Substitutions in an antibody Fv designed against a DUF2188 domain-containing protein

The target, a DUF2188 domain-containing protein from the FCB group: MAKTKVHVIPSGDKWAVKKEGNIKASAVTDTQADAIKIAIPIAKQEKSSVVIHRPDGSIRDTDSYGDESKVKDTKH

The starting Fv: VH: QVQLVQSGAEVKKPGASVKVSCKAFGYISIEQAAHWVRQAPGQGLEWVGWIILLFGTTNYAQKFQGRVTMTRDTSISTAYMELSRLRSDDTAVYYCARPTAFSRKGGGLAYWGQGTMVTVSS VL: DIQMTQSPSSVSASVGDRVTIACRASQSVGNALNWYQQRPGKAPQLLIYAASTLQSGVPSRFSGSGSGTDFTLTINSLQPEDFATYYCQQTFGVRPTFGGGTKLEIK

Co-folded model of the target and the binder:
């Protein structure tokens, strides 16, 4: 059973929520924080991770939701 | 131990297009962006754009919107940059660059290709 | 876009000197500021990221400071191999931008 990670990536001057393997974004938001809020329930349903990107496209953080124990991790 | 190897120098006429490749050797993360940066002779560094190889998602500097296209082929760990409707002021060395595979602190472009000289002349 | 202004555009110094290079952003970039070294004919090399964090393998004579709009790169005991051009780069925005560069000439 493959785990589909959910990415929060820059999209122009906005932020996109994208599932791995999907061409289309699941959502587009004005802020990274709002995109993360949308990404978390999706990752929980998939029992996977949210990959949060920086504005320059690099990875800021990866938060796992495989065991339902974690909602958000802001530690860097 | 990541090495970025770019395609060779190009000479083009105004109005033509150029496509530069950047192949990665060693471990790379396709989840992070690959960047393109250019440098005209005697001038400073100018960011052109980035592509996240996993999705093909791009972000370009405004001055290149409509003229630049970044693509990739993940099966050969290669990113591409194509610049169309070339002008003489597009003469520059074009670099690809990448951050480290993972860093909680950032951000910086740790790996650079050797550069590709593109000369646009009549 | 966020404009990055470097000063001075060039500086001459002797081996052993302390050199500082300034970088100013047109708006706050927090600590999302990188420094690169470029030797003649070579690709840039990352020196410092996150304003003050030294990249692995970079000599400790290099240091970075500042936050918000005003940043400084310092070389505390200039060596002959430090002859190069130095660039700052902000990555706070979705379109990274570089400063204009500072050319460091030895002697």
């Amino acid at each position: 059973m493959a785990k589909t990670k959910v990415h929060v990536i820059p999209s122009g001057d906005k932020w996109a929520v994208k599932k791995e393997g999907n061409i289309k974004a699941s959502a587009v938001t004005d802020t990274q924080a709002d995109a993360i809020k949308i990404a978390i329930p999706i990752a929980k349903q998939e029992k996977s991770s949210v990959v949060i990107h920086r504005p320059d496209g690099s990875i800021r953080d990866t938060d796992s939701y495989g065991d339902e124990s974690k909602v958000k991790d802001t530690k860097h | 131990q990541v090495q970025l190897v770019q395609s060779g120098a190009e000479v083009k006429k105004p109005g033509a297009s150029v496509k530069v490749s950047c192949k990665a050797f060693g471990y790379i993360s396709i989840e992070q962006a690959a960047h393109w940066v250019r440098q005209a002779p005697g001038q400073g560094l100018e960011w052109v754009g980035w592509i996240i190889l996993l999705f093909g998602t791009t972000n370009y500097a405004q001055k290149f919107q409509g003229r630049v296209t970044m693509t990739r082929d993940t099966s050969i760990s290669t990113a591409y940059m194509e610049l169309s409707r070339l002008r003489s002021d597009d003469t520059a060395v074009y670099y690809c660059a990448r951050p480290t595979a993972f860093s909680r602190k950032g951000g910086g472009l740790a790996y650079w290709g050797q550069g590709t000289m593109v000369t646009v002349s009549s | 876009d966020i404009q990055m202004t470097q000063s001075p555009s060039s500086v001459s110094a002797s081996v052993g000197d302390r050199v500082t290079i300034a970088c100013r952003a047109s708006q706050s970039v927090g600590n999302a500021l990188n420094w690169y070294q470029q030797r003649p004919g070579k690709a840039p090399q990352l020196l410092i990221y996150a304003a003050s964090t030294l990249q692995s393998g970079v000599p400790s004579r290099f240091s970075g400071s500042g936050s918000g709009t005003d940043f400084t790169l310092t070389i505390n005991s200039l060596q002959p191999e430090d002859f190069a051009t130095y660039y700052c780069q902000q990555t706070f925005g979705v379109r990274p931008t570089f400063g204009g560069g500072t050319k460091l000439e030895i002697k």

The site centers on the target loop from Arg54 to Ile59, which includes Pro55, Asp56, Gly57 and Ser58. Around it lie strand residues His7, Ile9, Lys18 and Asp61, and loop residues Asp13 and Glu20. HC and LC mark the antibody's heavy and light chains, each numbered sequentially. All structures and outcomes here are calculated, with nothing measured in the lab.

1. LC R95W puts tryptophan in place of a CDR-L3 arginine that forms a salt bridge with target Asp13. The mutant underperforms the starting design in silico. The tryptophan finds no lasting partner, LC Val94 leaves target Pro55, and HC Ala33 loses its backbone hydrogen bond to target Gly57. These losses probably outweigh new packing between LC Pro96 and target Asp56.

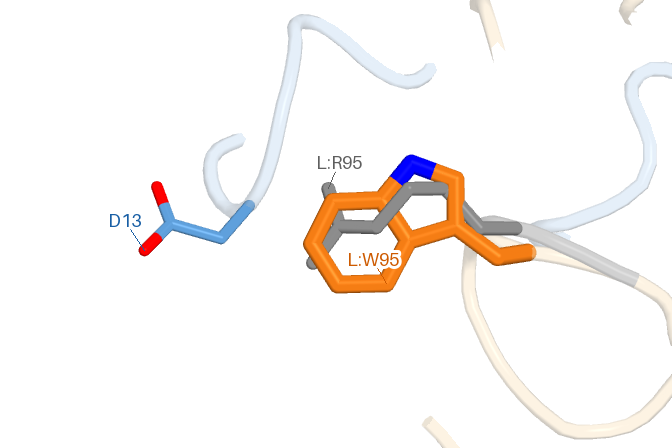
LC R95W beside target Asp13, with the old side chain in gray, the new one in orange and the target in blue. Here and below, any dashes link polar atoms that lie close in one sampled model; the text counts only contacts that most of the models share.

2. HC F55Q and T57Q in CDR-H2 come with HC G106D in CDR-H3. The phenylalanine lies against target His7, Lys18 and Glu20, the threonine meets Ile9, and the glycine grazes Arg54. The calculation strongly disfavors this combination. The complex cannot be placed reliably, so there are no new contacts to interpret. Losing the aromatic ring is a plausible cause, but any of the three substitutions could contribute.

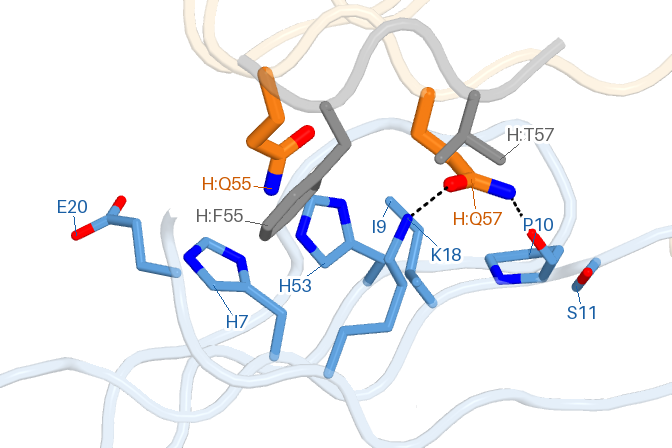
HC F55Q and T57Q, with target residues including His7, Ile9, Lys18 and Glu20.

3. This mutant combines HC R104N and K105E in CDR-H3 with LC T91Y in CDR-L3. HC Arg104 pairs with target Asp61 and makes a backbone hydrogen bond to target Arg54, which HC Lys105 just brushes. LC Thr91 rests on target Asp56. The trio comes out behind in the prediction. The tyrosine packs against target Arg54 and Asp56, but neither new HC residue holds a contact. The missing salt bridge may be part of the cost.

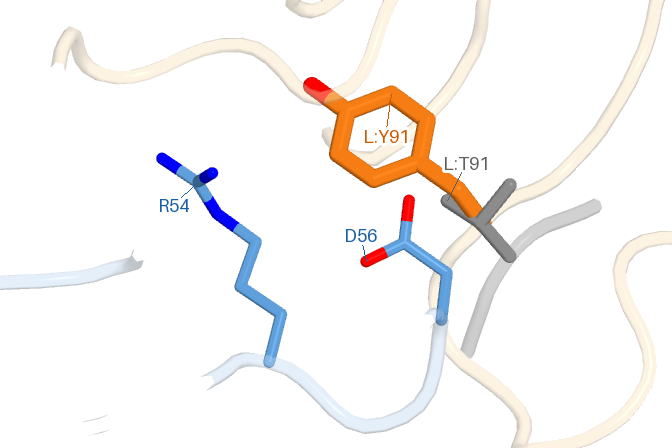
LC T91Y with target Arg54 and Asp56.

4. HC E31A shortens a CDR-H1 glutamate that forms a salt bridge with target Lys5, leans on His7 and sits close to Glu20. The substitution is predicted to improve binding, and this mutant becomes the current lead. Alanine only skims target His7, His53, Gly57 and Ile59. The likely explanation is that relieving repulsion between the two glutamates is worth more than the salt bridge.

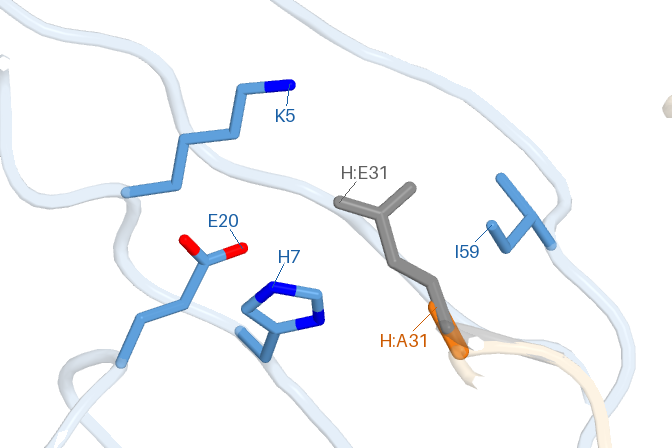
HC E31A among target Lys5, His7, Glu20 and Ile59.

5. HC T57S removes a methyl group from the CDR-H2 threonine that contacts target Ile9. The prediction is about level with the current lead, so threonine stays. Serine hydrogen-bonds to target Lys18 instead, apparently an even exchange of nonpolar packing for a polar contact.

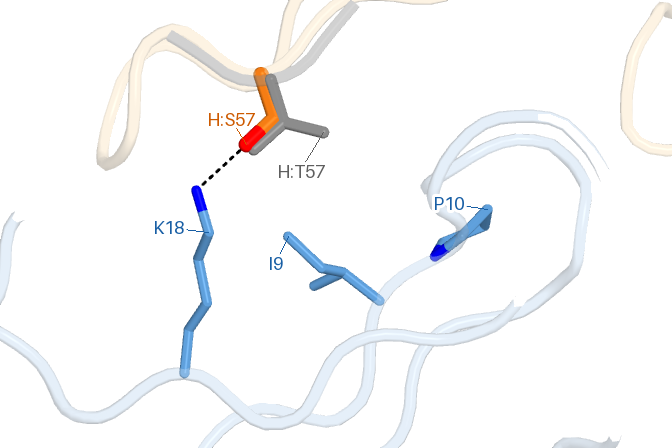
HC T57S near target Ile9, Pro10 and Lys18.

6. HC G107S adds a small polar side chain in CDR-H3, where glycine makes only glancing contact with target Asp56. This mutant outperforms the current lead in silico and replaces it. Serine lightly touches target Arg54, Asp56 and Ser58. It may fill a little space or steady the antibody loop, though such faint contacts do not settle the reason.

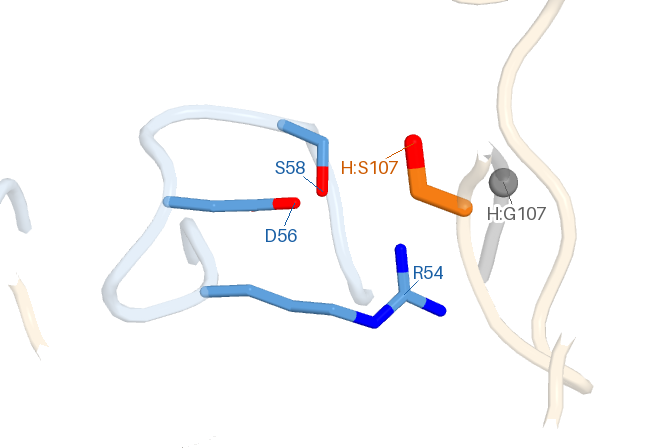
HC G107S with target Arg54, Asp56 and Ser58.

7. Next door, HC G106N replaces the glycine that grazes target Arg54. It comes out far behind in the prediction. Asparagine touches that arginine just as lightly, and although some contacts appear elsewhere, the backbone bond between HC Ala33 and target Gly57 disappears. Perhaps CDR-H3 needs glycine's conformational freedom here; the local contacts do not explain so large a drop.

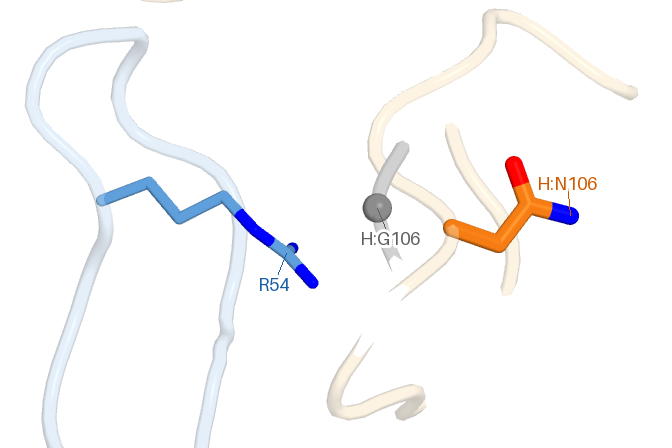
HC G106N next to target Arg54.

8. HC A33H introduces a ring in CDR-H1, where alanine sits against target Gly57 and bonds to it backbone to backbone. The substitution is predicted to impair binding severely. Histidine packs against target Gly57 and Ser58 and hydrogen-bonds to the backbone of Asp56 and Ser58. However, the original backbone bond is gone, as is the bond from HC His35 to target Asp56. The extra bulk probably disrupts a close fit.

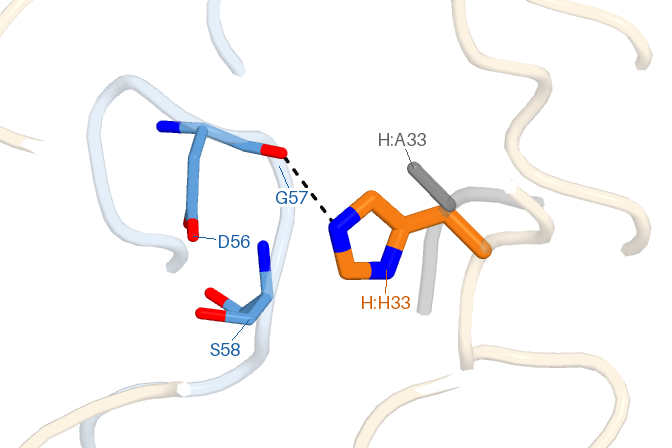
HC A33H against target Asp56, Gly57 and Ser58.

9. HC F55A removes the CDR-H2 ring that covers target His7, Ile9, Lys18 and Glu20 in the current lead. The mutant underperforms by a wide margin in silico, and no trustworthy arrangement of the complex emerges. Because this substitution stands alone, it points to the phenylalanine as an anchor, presumably spanning a surface that a methyl group cannot.

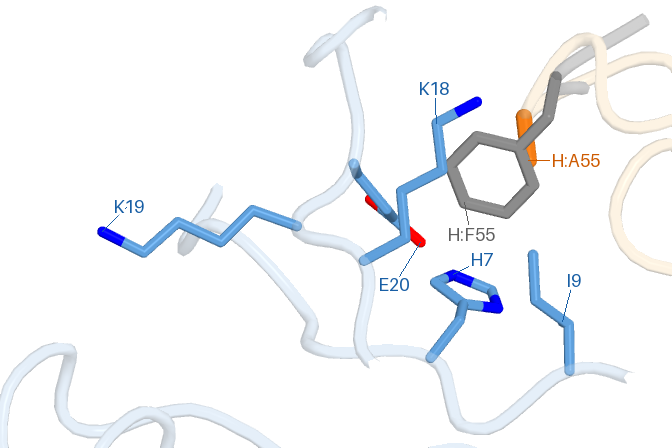
HC F55A with target His7, Ile9, Lys18, Lys19 and Glu20.

10. HC R104H changes only the CDR-H3 arginine that pairs with target Asp61 and makes a backbone bond to Arg54. It is heavily disfavored by the calculation. Histidine loses both interactions and lies against target Lys75, while the bond from HC Ala33 to target Gly57 also goes. Being shorter and mostly neutral, histidine probably cannot replace arginine's reach and charge, which also fits the asparagine in mutant 3.

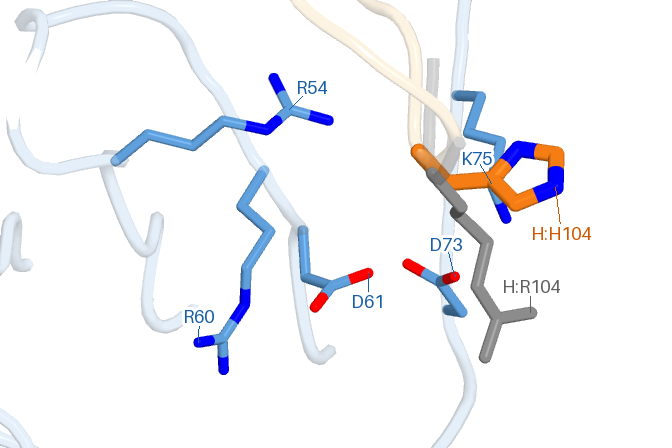
HC R104H with target residues including Arg54, Asp61 and Lys75.

11. HC P99L in CDR-H3 accompanies LC G93T and V94P in CDR-L3. In the current lead, the HC proline has no stable target contact, the LC glycine skims target Pro55 and Asp56, and the valine rests on Pro55. The set comes out ahead in the prediction, and all three substitutions carry forward. Leucine packs against target Ser58, the LC positions keep their partners, and HC Trp50 trades packing on target Gly57 for a hydrogen bond to the Pro55 backbone. Added packing and a stiffer CDR-L3 could both help, but their effects cannot be separated.

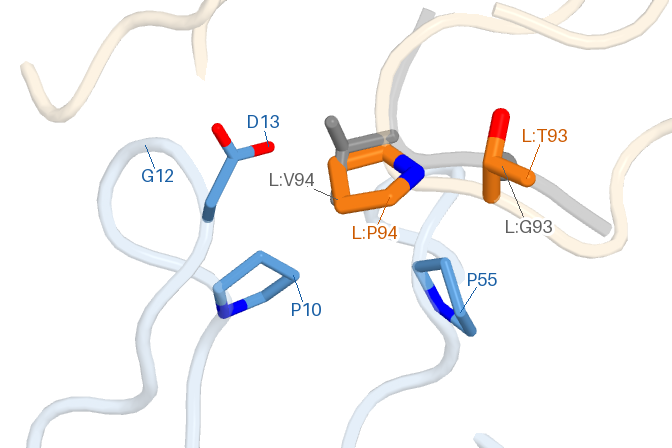
LC V94P and G93T near target Pro10, Gly12, Asp13 and Pro55.

12. HC A101E and S103T in CDR-H3 are joined by LC P94T. The alanine has no regular partner, the serine makes a backbone bond to target Arg54, and the proline contacts target Pro55. The calculation shows no clear preference, so the current lead stands. HC Thr103 keeps the bond, HC Gly106 adds another to target Arg54, and LC Thr94 reaches both target Pro10 and Pro55. These gains may offset the loss of the salt bridge between LC Arg95 and target Asp13.

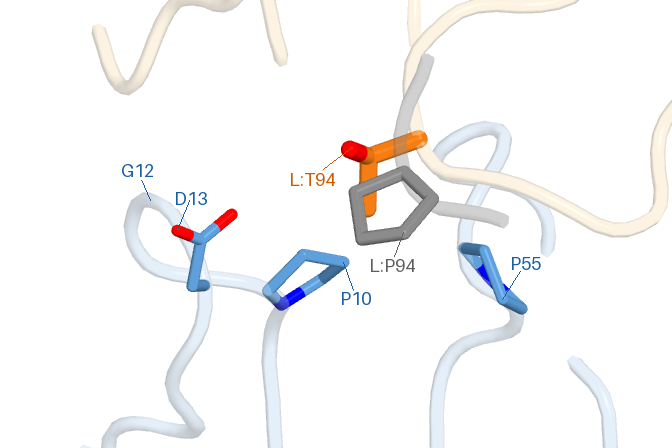
LC P94T with target Pro10, Gly12, Asp13 and Pro55.

13. HC F102Y adds a hydroxyl to the CDR-H3 ring lying across target Ile59, Arg60 and Asp61. Predicted binding is essentially unchanged, and phenylalanine is retained. Tyrosine covers the same residues, suggesting that the shared ring does the work.

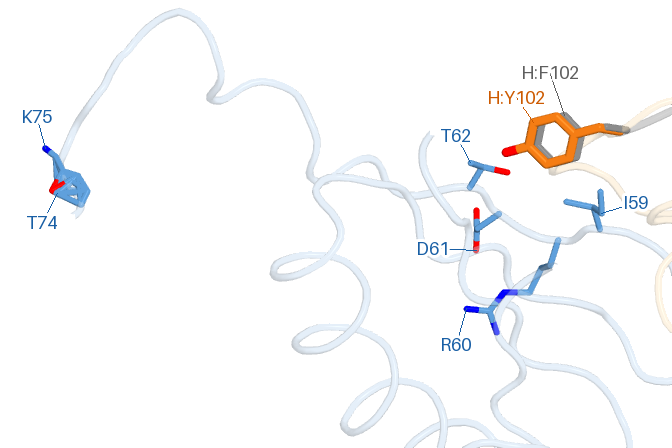
HC F102Y with target residues including Ile59, Arg60 and Asp61.

14. HC I52Q in CDR-H2 is combined with LC F92I and R95Q in CDR-L3. HC Ile52 packs against target Ile9, LC Phe92 brushes target Pro55, and LC Arg95 pairs with target Asp13. In the prediction, this mutant falls far behind. HC Gln52 merely grazes target His53, LC Ile92 stays in faint contact with target Pro55, and LC Gln95 has no lasting partner. Giving up a hydrophobic contact and a salt bridge together is the likely cause.

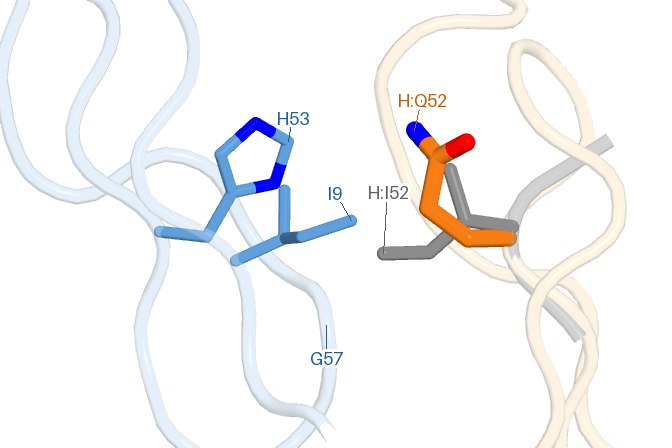
HC I52Q with target Ile9, His53 and Gly57.

15. LC F92Y alters the CDR-L3 phenylalanine at the edge of target Pro55. It performs about the same as the current lead in silico and is not kept. Tyrosine makes equally slight contact, so its hydroxyl probably has little to engage.

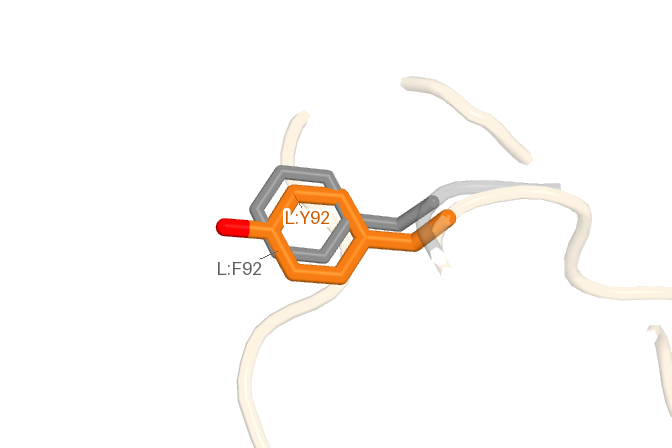
LC F92Y, with no target residue near enough to be drawn.

The best design overall is mutant 11, which carries HC E31A, P99L and G107S with LC G93T and V94P. It comes out far ahead of the starting Fv in the prediction. Its interface is modelled with confidence, and in it HC Ser107 hydrogen-bonds to target Asp56 and Ser58.

The final sequence: VH: QVQLVQSGAEVKKPGASVKVSCKAFGYISIAQAAHWVRQAPGQGLEWVGWIILLFGTTNYAQKFQGRVTMTRDTSISTAYMELSRLRSDDTAVYYCARLTAFSRKGSGLAYWGQGTMVTVSS VL: DIQMTQSPSSVSASVGDRVTIACRASQSVGNALNWYQQRPGKAPQLLIYAASTLQSGVPSRFSGSGSGTDFTLTINSLQPEDFATYYCQQTFTPRPTFGGGTKLEIK

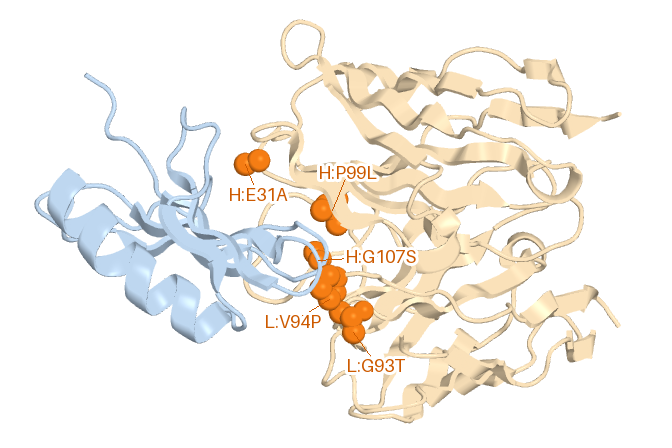
The final complex, with the target in pale blue, the antibody in pale orange and side chains that differ from the start as orange spheres.

For this target, the predictions favor a close fit around the loop from Arg54 to Ile59. That means small residues at HC Ala33, Gly106 and Ser107, with HC Gln32, His35 and Trp50 bonding to the loop's backbone. Nearby, they favor aromatic HC Phe55 over target His7, Ile9, Lys18 and Glu20, and probably a hydrophobic residue at HC position 52. Arginines suit the target's acids, with HC Arg104 facing Asp61 and LC Arg95 facing Asp13, although one mutant loses the latter bridge at no net cost. HC Leu99 with LC Thr93 and Pro94 is favored as a set.

The calculations tolerate serine at HC position 57 and tyrosine at HC position 102 or LC position 92. They argue against an acid at HC position 31 beside target Glu20, larger residues at HC positions 33 and 106, and removing the HC Phe55 ring or either of those arginines.